# Nanobody edits against enoyl-CoA hydratase

The target is enoyl-CoA hydratase from the *Fusarium solani* species complex.

Target sequence: MDPPKFKNLTLEVVDGAIAIVTLRREFSANSLHPDLLIEWIAAMRWVIAVPEISVVVQTSAGKFFCTGMDFDNWPPPKDELAENMDSFIANFKVLNELLITCDKVLIAAVNGPCAGYGVTCLALYDLVYAVPSSYYFCPFLKWGFSAEGCSTLTFPQIMGHQKASALLLAGERMSAEELSAAGLITKVVGENSLMKDVMEVATRISRCPPGAPAATKNLMLTNNRERLLSINALECVVLRTRLHDPACQAAAAAFTERKKKRASNASRL

Starting nanobody, numbered sequentially: QVQLVESGGGLVQPGRSLRLSCAASGYSVLGDVAAWYRQAPGKQRELVASIEIFGDLIYADSVKGRFTISRDNGKNTVYLQMNSLKPEDTAVYYCNVDDDDYWGQGTQVTVSS

A model of the two together, with the target as the first chain:
């Protein structure tokens, strides 16, 4: 039961029963570099294949949980742009499928701010614990993207159409407390006790009789799992169309160029 | 209609502090890049500080360690705390929200003995 080693995340097993997946691209705020996405898929596939593992804890190193698309490496060269977008979307779809269909208990330990997929993926977890300083926003429309991570289904289900629209249409920032009240976050925990509190819950679940947590989880998801798979596929088709739209590509490129200009002006002083 | 209104400028002696405020209406500064620029007479406008969309901060080298950019979620307001002011900091200071390219009218800061 030796977990594979990765460059952009770590995977460890505690007590033979709890997998901890830690994103480790803190220098880019744990944005979704293509290599990280591939490694995350590989980590989840390995964990799913180990019958003794009953709980998965997802967290991140550094100040941020996950900020979605990796603009530090965007856009790719023009002659690779379409292929890189399609590959990213295909891997996105696969990661979501793994989370949706996982029989193990999925716990997100949110150590800091979330943007984009860093927010939307949380609704694919069974339990979400967050630090008080974390904040959440989905700036999809700013770049001409459409929403993803099943959020077009999960957010209205969890918080109602109006609060979901604040995140997905208005791009508003929400606090951990607001999302706890809305039902996306299970509990806000102490800034310095996150992993202790999460591991206590994970340990309690992992010591249940084998098969019992999965049986209850599968019943809870009976009416929603097929819908989640369908909306994941539809969102990916729509997102592909948006990412290939020249206006979307222009908006994303302009965002990246403006950041580079600001950083360059600071260096030239 | 988006409006950015800067305030807090004035005349101060070297070594003193000022706090600039940029109150936004018609636009949320919380989900976007917020920045302070300055332009001294006869010079090009230059970045002073920015809060990037994901919360990371950029400071010009000339102000790093002396100036702090921040924002208040409840007031839709961006701040620039300017400590240890120098005559070289004399300029008109502009608030900017980058993605929609909105600028305030500016507030004068004059640092002189």
């Amino acid at each position: 039961m030796d977990p594979p080693k990765f460059k952009n995340l770590t995977l460890e097993v505690v007590d033979g029963a709890i997998a901890i997946v830690t994103l480790r691209r803190e220098f880019s705020a744990n944005s979704l570099h293509p290599d990280l996405l591939i490694e995350w898929i590989a980590a989840m596939r390995w964990v799913i294949a180990v019958p003794e593992i009953s709980v998965v804890v997802q967290t991140s190193a550094g100040k941020f949980f996950c900020t979605g698309m990796d603009f530090d490496n965007w856009p790719p060269p023009k002659d690779e742009l379409a292929e890189n977008m399609d590959s990213f979307i295909a891997n996105f779809k696969v990661l979501n499928e793994l989370l949706i269909t996982c029989d193990k208990v999925l716990i997100a330990a949110v150590n800091g701010p979330c943007a984009g997929y860093g927010v939307t993926c949380l609704a694919l977890y069974d339990l979400v614990y967050a630090v008080p300083s974390s904040y959440y926003f989905c700036p999809f429309l700013k770049w001409g993207f459409s929403a993803e991570g099943c959020s077009t289904l999960t957010f209205p289900q969890i918080m109602g159409h109006q609060k979901a629209s604040a995140l997905l249409l208005a791009g508003e920032r929400m606090s951990a407390e607001e999302l706890s009240a809305a039902g996306l976050i299970t509990k806000v925990v102490g800034e310095n006790s996150l992993m202790k509190d999460v591991m206590e819950v994970a340990t309690r679940i992992s010591r249940c009789p084998p098969g019992a947590p999965a049986a209850t989880k599968n019943l809870m998801l009976t009416n929603n799992r097929e819908r989640l798979l369908s909306i994941n596929a539809l969102e990916c088709v729509v997102l592909r169309t948006r990412l290939h739209d020249p206006a979307c590509q222009a908006a994303a490129a302009a965002f990246t160029e403006r950041k580079k200009k600001r950083a360059s002006n600071a260096s030239r002083l | 209609q988006v409006q950015l209104v800067e305030s807090g400028g004035g005349l101060v002696q070297p070594g003193r502090s000022l706090r600039l405020s940029c109150a936004a209406s018609g636009y949320s500064v919380l989900g976007d890049v917020a920045a302070w620029y300055r332009q001294a007479p006869g010079k090009q406008r230059e970045l002073v500080a920015s809060i990037e969309i994901f919360g990371d901060l950029i400071y010009a080298d000339s102000v790093k360690g002396r100036f702090t950019i921040s924002r208040d979620n409840g007031k839709n307001t961006v701040y620039l705390q300017m400590n240890s002011l120098k005559p070289e900091d004399t300029a008109v200071y502009y608030c900017n929200v980058d993605d929609d390219d909105y600028w305030g009218q500016g507030t004068q800061v004059t640092v002189s003995s």

All structures and mutation effects here are computed predictions, not measurements.

## CDR1, CDR2 and the target's C-terminal helix

The first mutant changes V to F at position 33, I to A at 53 and I to Y at 58. Binder V33 rests on target R262, I53 on F137, K142 and F255, and I58 on R262 and A263. These edits render the binder far less sticky in the prediction. No reliable pose emerges, so the cause is unclear, and the running best remains the starting design.

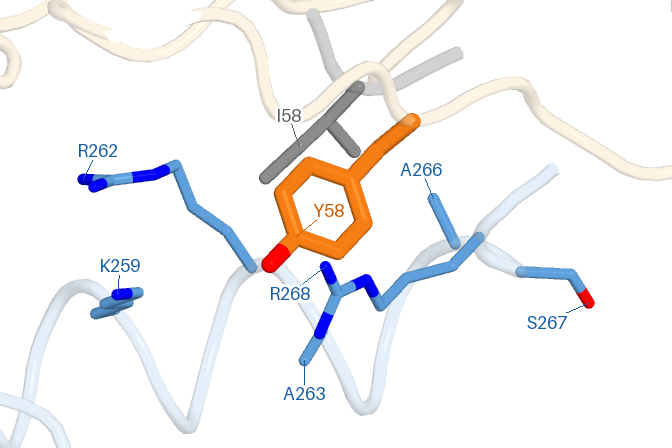
I to Y at position 58 near target R262, A263 and A266, with the old side chain gray, the new one orange and target residues blue. Dashes in these pictures mark polar contacts in a single prediction; a bond that most other predictions lack is treated as absent in the text.

Next come S to N at position 28, V to F at 33 and I to N at 58. Binder S28 has no steady contact, while the other two meet target R262. In a word, the predicted effect is neutral, and the edits are dropped. The pose shifts: F33 lies against R262, N28 grazes R173, and N58 brushes R262, A263 and A266. Phenylalanine at 33 can evidently be accommodated.

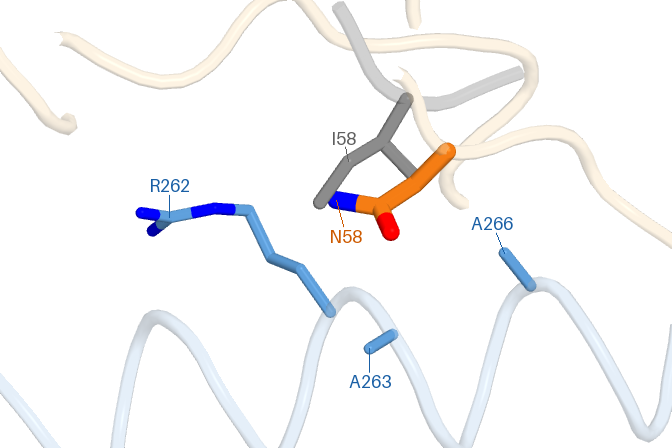
I to N at position 58, with target R262, A263 and A266.

With D to E at position 56, which forms a salt bridge to target K259, the complex is expected to form about as readily. Glutamate keeps the charge and the bridge, and is not adopted.

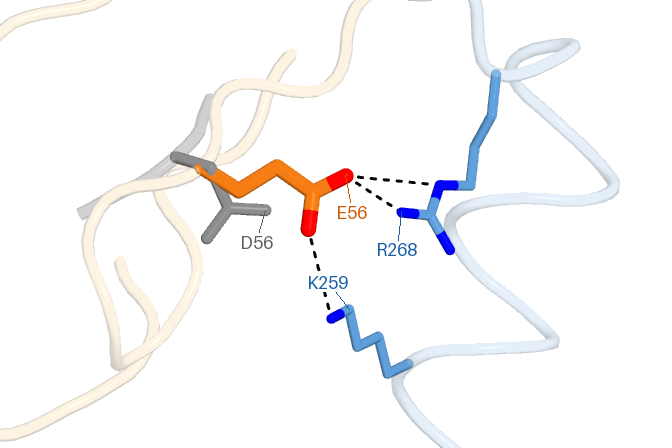
D to E at position 56, with target K259 and R268.

Another mutant changes L to N at position 30, G to W at 31 and E to Q at 52. Binder L30 lies on target R173, G31 grazes F137, and E52 contacts K259 and pairs with R262. Against the running best, it is predicted to bind far more weakly and is discarded. It has no dependable pose; crowding at 31 and the lost charge at 52 are both plausible causes.

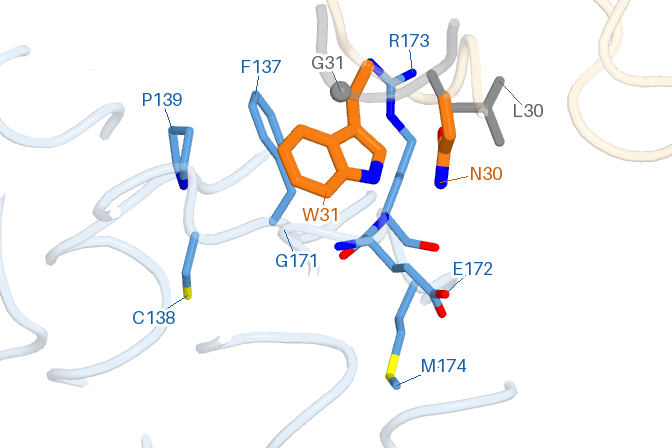
L to N at position 30 and G to W at 31, laid onto the earlier pose near target F137, P139 and R173.

A single change follows, I to H at position 58, beside target R262 and A263. The computed outcome is a decline, so isoleucine stays. H58 keeps both neighbors and adds A266, while contacts with K142, Y135 and L269 disappear elsewhere. The rigid ring may fit this spot less well, though the contacts do not settle it.

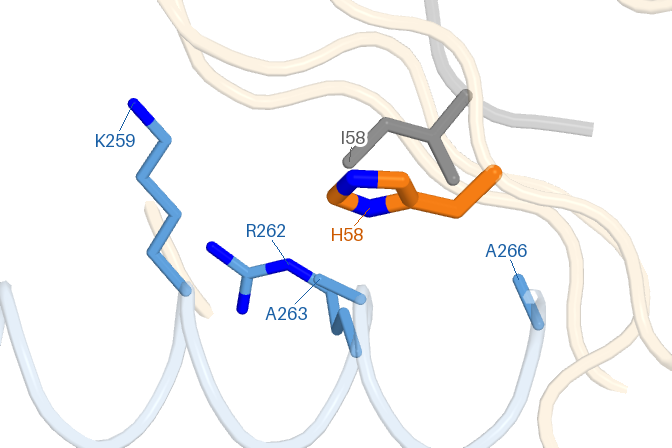
I to H at position 58, with target K259, R262, A263 and A266.

## CDR3 and the surface around target W143 and R173

The next edit is D to W at position 99, where aspartate makes a salt bridge and a backbone hydrogen bond with target R258. It makes the modelled binder stickier, and this mutant becomes the running best. W99 settles against P139, K142, W143 and F255, and CDR1 gains contacts with Y135 and R173. Covering this largely nonpolar patch with an indole ring probably outweighs the lost ion pair.

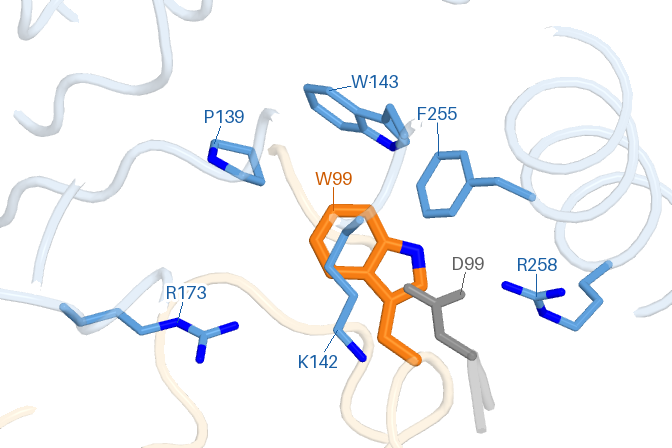
D to W at position 99, with target P139, K142, W143, F255 and R258.

On that background come I to M at position 58, Y to F at 59 and D to P at 100. Binder I58 rests on target R262 and A263, Y59 grazes A266, and D100 pairs with K142. The prediction, in a word, is worse, and none is kept. M58 retains only A263, F59 still grazes A266, and P100 has no steady partner. Binder D32 now pairs with K142, but CDR1 loses contacts with Y135 and R173. No one edit can be blamed.

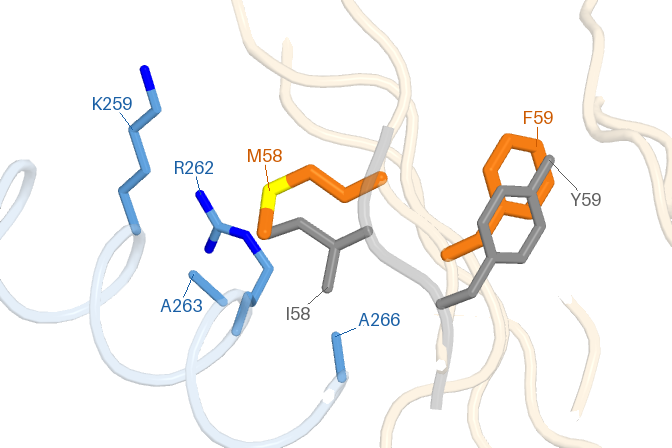
I to M at position 58 and Y to F at 59, with target R262, A263 and A266.

If the binder takes S to Q at position 28, which now touches target R173, the complex is predicted to form about as readily. Q28 adds a hydrogen bond to the R173 backbone, perhaps worth little because it competes with water. Serine stays.

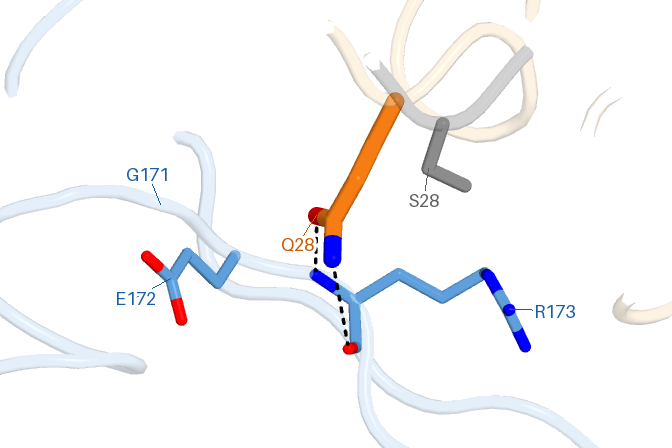
S to Q at position 28, with target G171, E172 and R173.

## CDR2, the target's tail and its T67 loop

The next mutant combines D to E at position 56, Y to V at 59 and D to E at 100. The binder's aspartates pair with target K259 and K142 respectively, and Y59 brushes A266. It is predicted to bind tighter than the running best and replaces it. E56 reaches both K259 and R268, and E100 keeps K142. Binder V59 and L57 make backbone hydrogen bonds with target S267 and L269, suggesting strand-like pairing with the tail. E56 alone was neutral on the starting design, so it may need these companions to help.

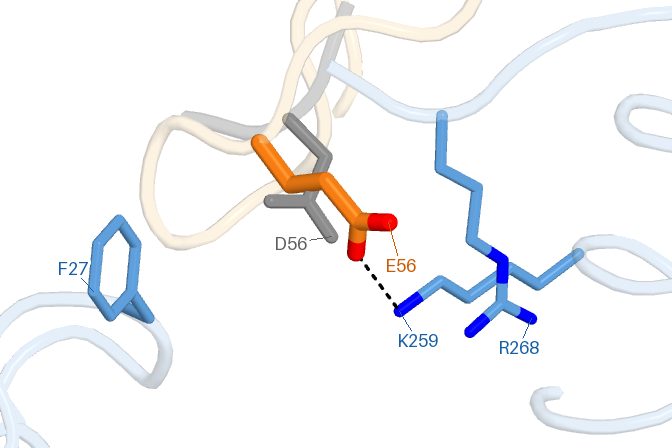
D to E at position 56, with target K259 and R268.

Three more changes are made: L to M at position 30, F to R at 54 and G to D at 55. Binder L30 contacts target Y135 and R173, F54 lies against T67, A115, F137 and W143, and G55 grazes F64. The computed outcome is an improvement, and all three carry forward. M30 keeps Y135. R54 touches A29 and hydrogen-bonds to T67 and the M69 backbone, while D55 rests on F64 and pairs with K63. These polar links may anchor the CDR2 tip, though the credit cannot be divided.

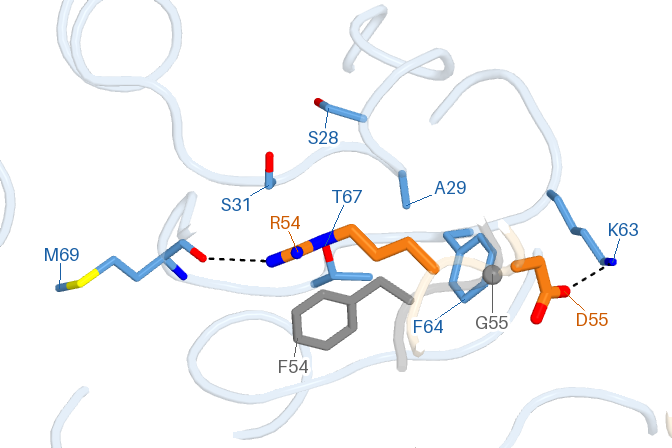
F to R at position 54 and G to D at 55, with target A29, K63, F64, T67 and M69.

## Around target R262, T67 and L269

Next are Y to G at position 27, L to F at 57 and D to E at 98. Binder Y27 skims target R173, L57 holds L269, and D98 pairs with R258 and R262. The edits leave the binder much less sticky in the prediction and are dropped. E98 keeps both bridges, G27 and F57 have no steady contacts, and the tail pairing is lost. Glycine might also loosen CDR1, but the cause is not isolated.

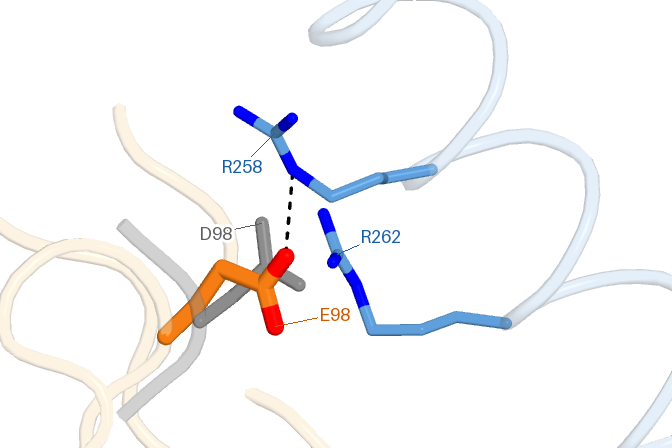
D to E at position 98, with target R258 and R262.

Another mutant changes E to L at position 52, I to L at 53 and E to Y at 100. Binder E52 and E100 pair with target R262 and K142, and I53 now only brushes F64. Summed up, the prediction is far worse, and the running best stands. No trustworthy pose appears. Removing two acids that face basic residues is a likely contributor.

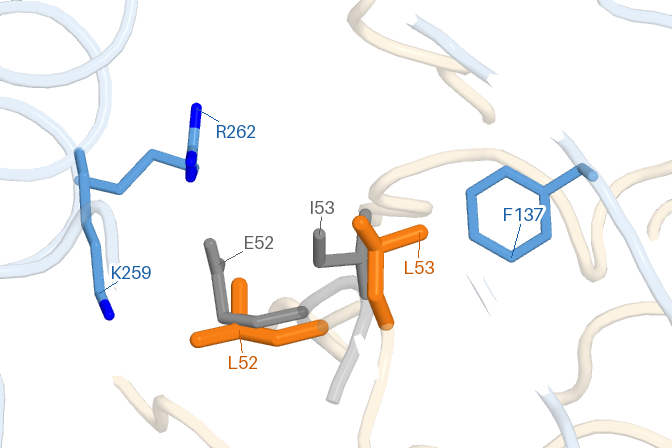
E to L at position 52 and I to L at 53, laid onto the earlier pose near target F137, K259 and R262.

With V to R at position 33, which sits against target R262, the complex is expected to form far less readily, so valine stays. The pose is again unresolved. Since phenylalanine fitted here earlier, repulsion from R262 seems a likelier cause than bulk alone.

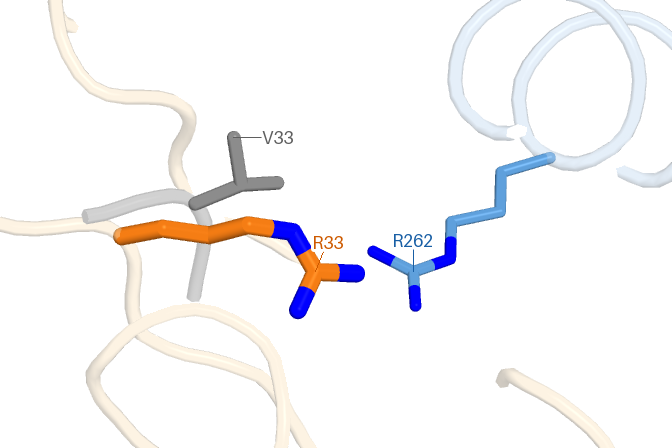
V to R at position 33, with target R262.

Then comes R to Y at position 54, whose arginine hydrogen-bonds to target T67 and M69. This mutant is predicted to bind more weakly than the running best and is set aside. Y54 contacts F64, T67, A115 and F137 and bonds to the T67 backbone, but loses M69. Binder D55 trades K63 for R173 and Y135. Arginine seems to suit this loop better, at least with D55 beside it.

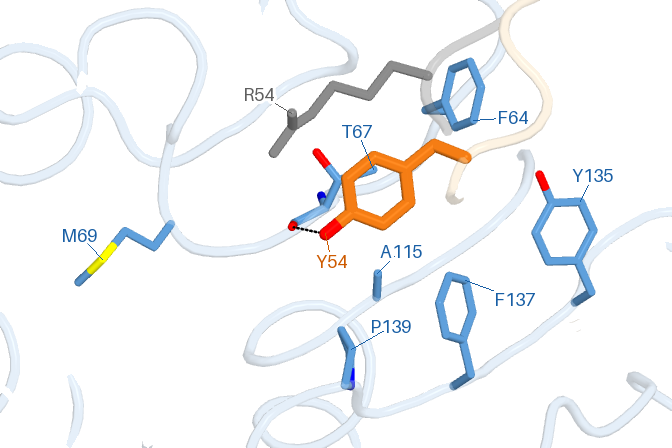
R to Y at position 54, with target F64, T67, M69, A115 and F137.

A further change is L to Y at position 57, which holds target L269 by packing and a backbone hydrogen bond. The computed outcome is essentially no change, and leucine stays. Y57 has no steady contact, and the binder's links from E56 to R268 and V59 to S267 vanish. The tail contacts therefore look dispensable, and their loss probably does not explain the large decline of the mutant carrying F57.

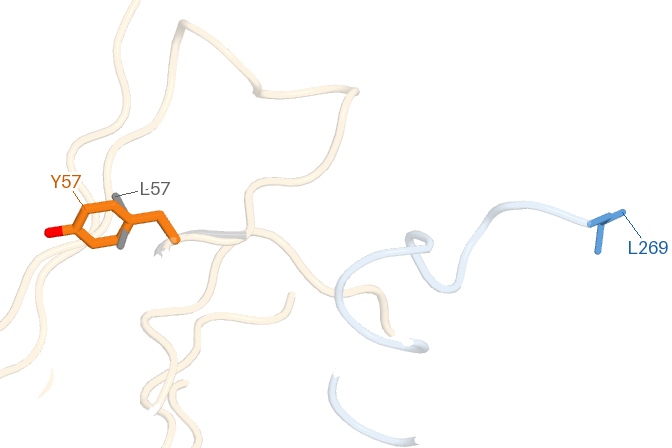
L to Y at position 57, with target L269.

## The interface as a whole

The best design carries M30, R54, D55, E56, V59, W99 and E100. It is predicted to bind far better than the start, with a confidently modelled interface.

Final sequence: QVQLVESGGGLVQPGRSLRLSCAASGYSVMGDVAAWYRQAPGKQRELVASIEIRDELIVADSVKGRFTISRDNGKNTVYLQMNSLKPEDTAVYYCNVDWEDYWGQGTQVTVSS

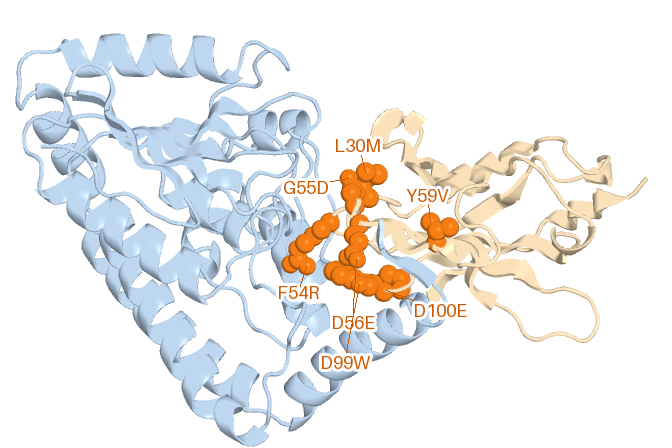
The final complex, target pale blue and binder pale orange, with side chains that differ from the start as orange spheres.

The predictions favor tryptophan at binder position 99, covering target F137, P139, K142, W143 and F255, and arginine at 54, bonding to the T67 loop. Single edits support both. Around them, binder acids meet a basic surface: 52 faces target R262, 55 faces K63, 56 faces K259, 98 faces R258 and R262, and 100 faces K142. Their individual contributions remain untested.

Beside target R262, the predictions favor keeping the binder's nonpolar V33 and I58, and avoiding arginine at 33 or histidine at 58. Tyrosine at 54 also fares poorly, as does every combination that removes the charge at 52 or 100. Binder positions 28 and 57 appear more forgiving.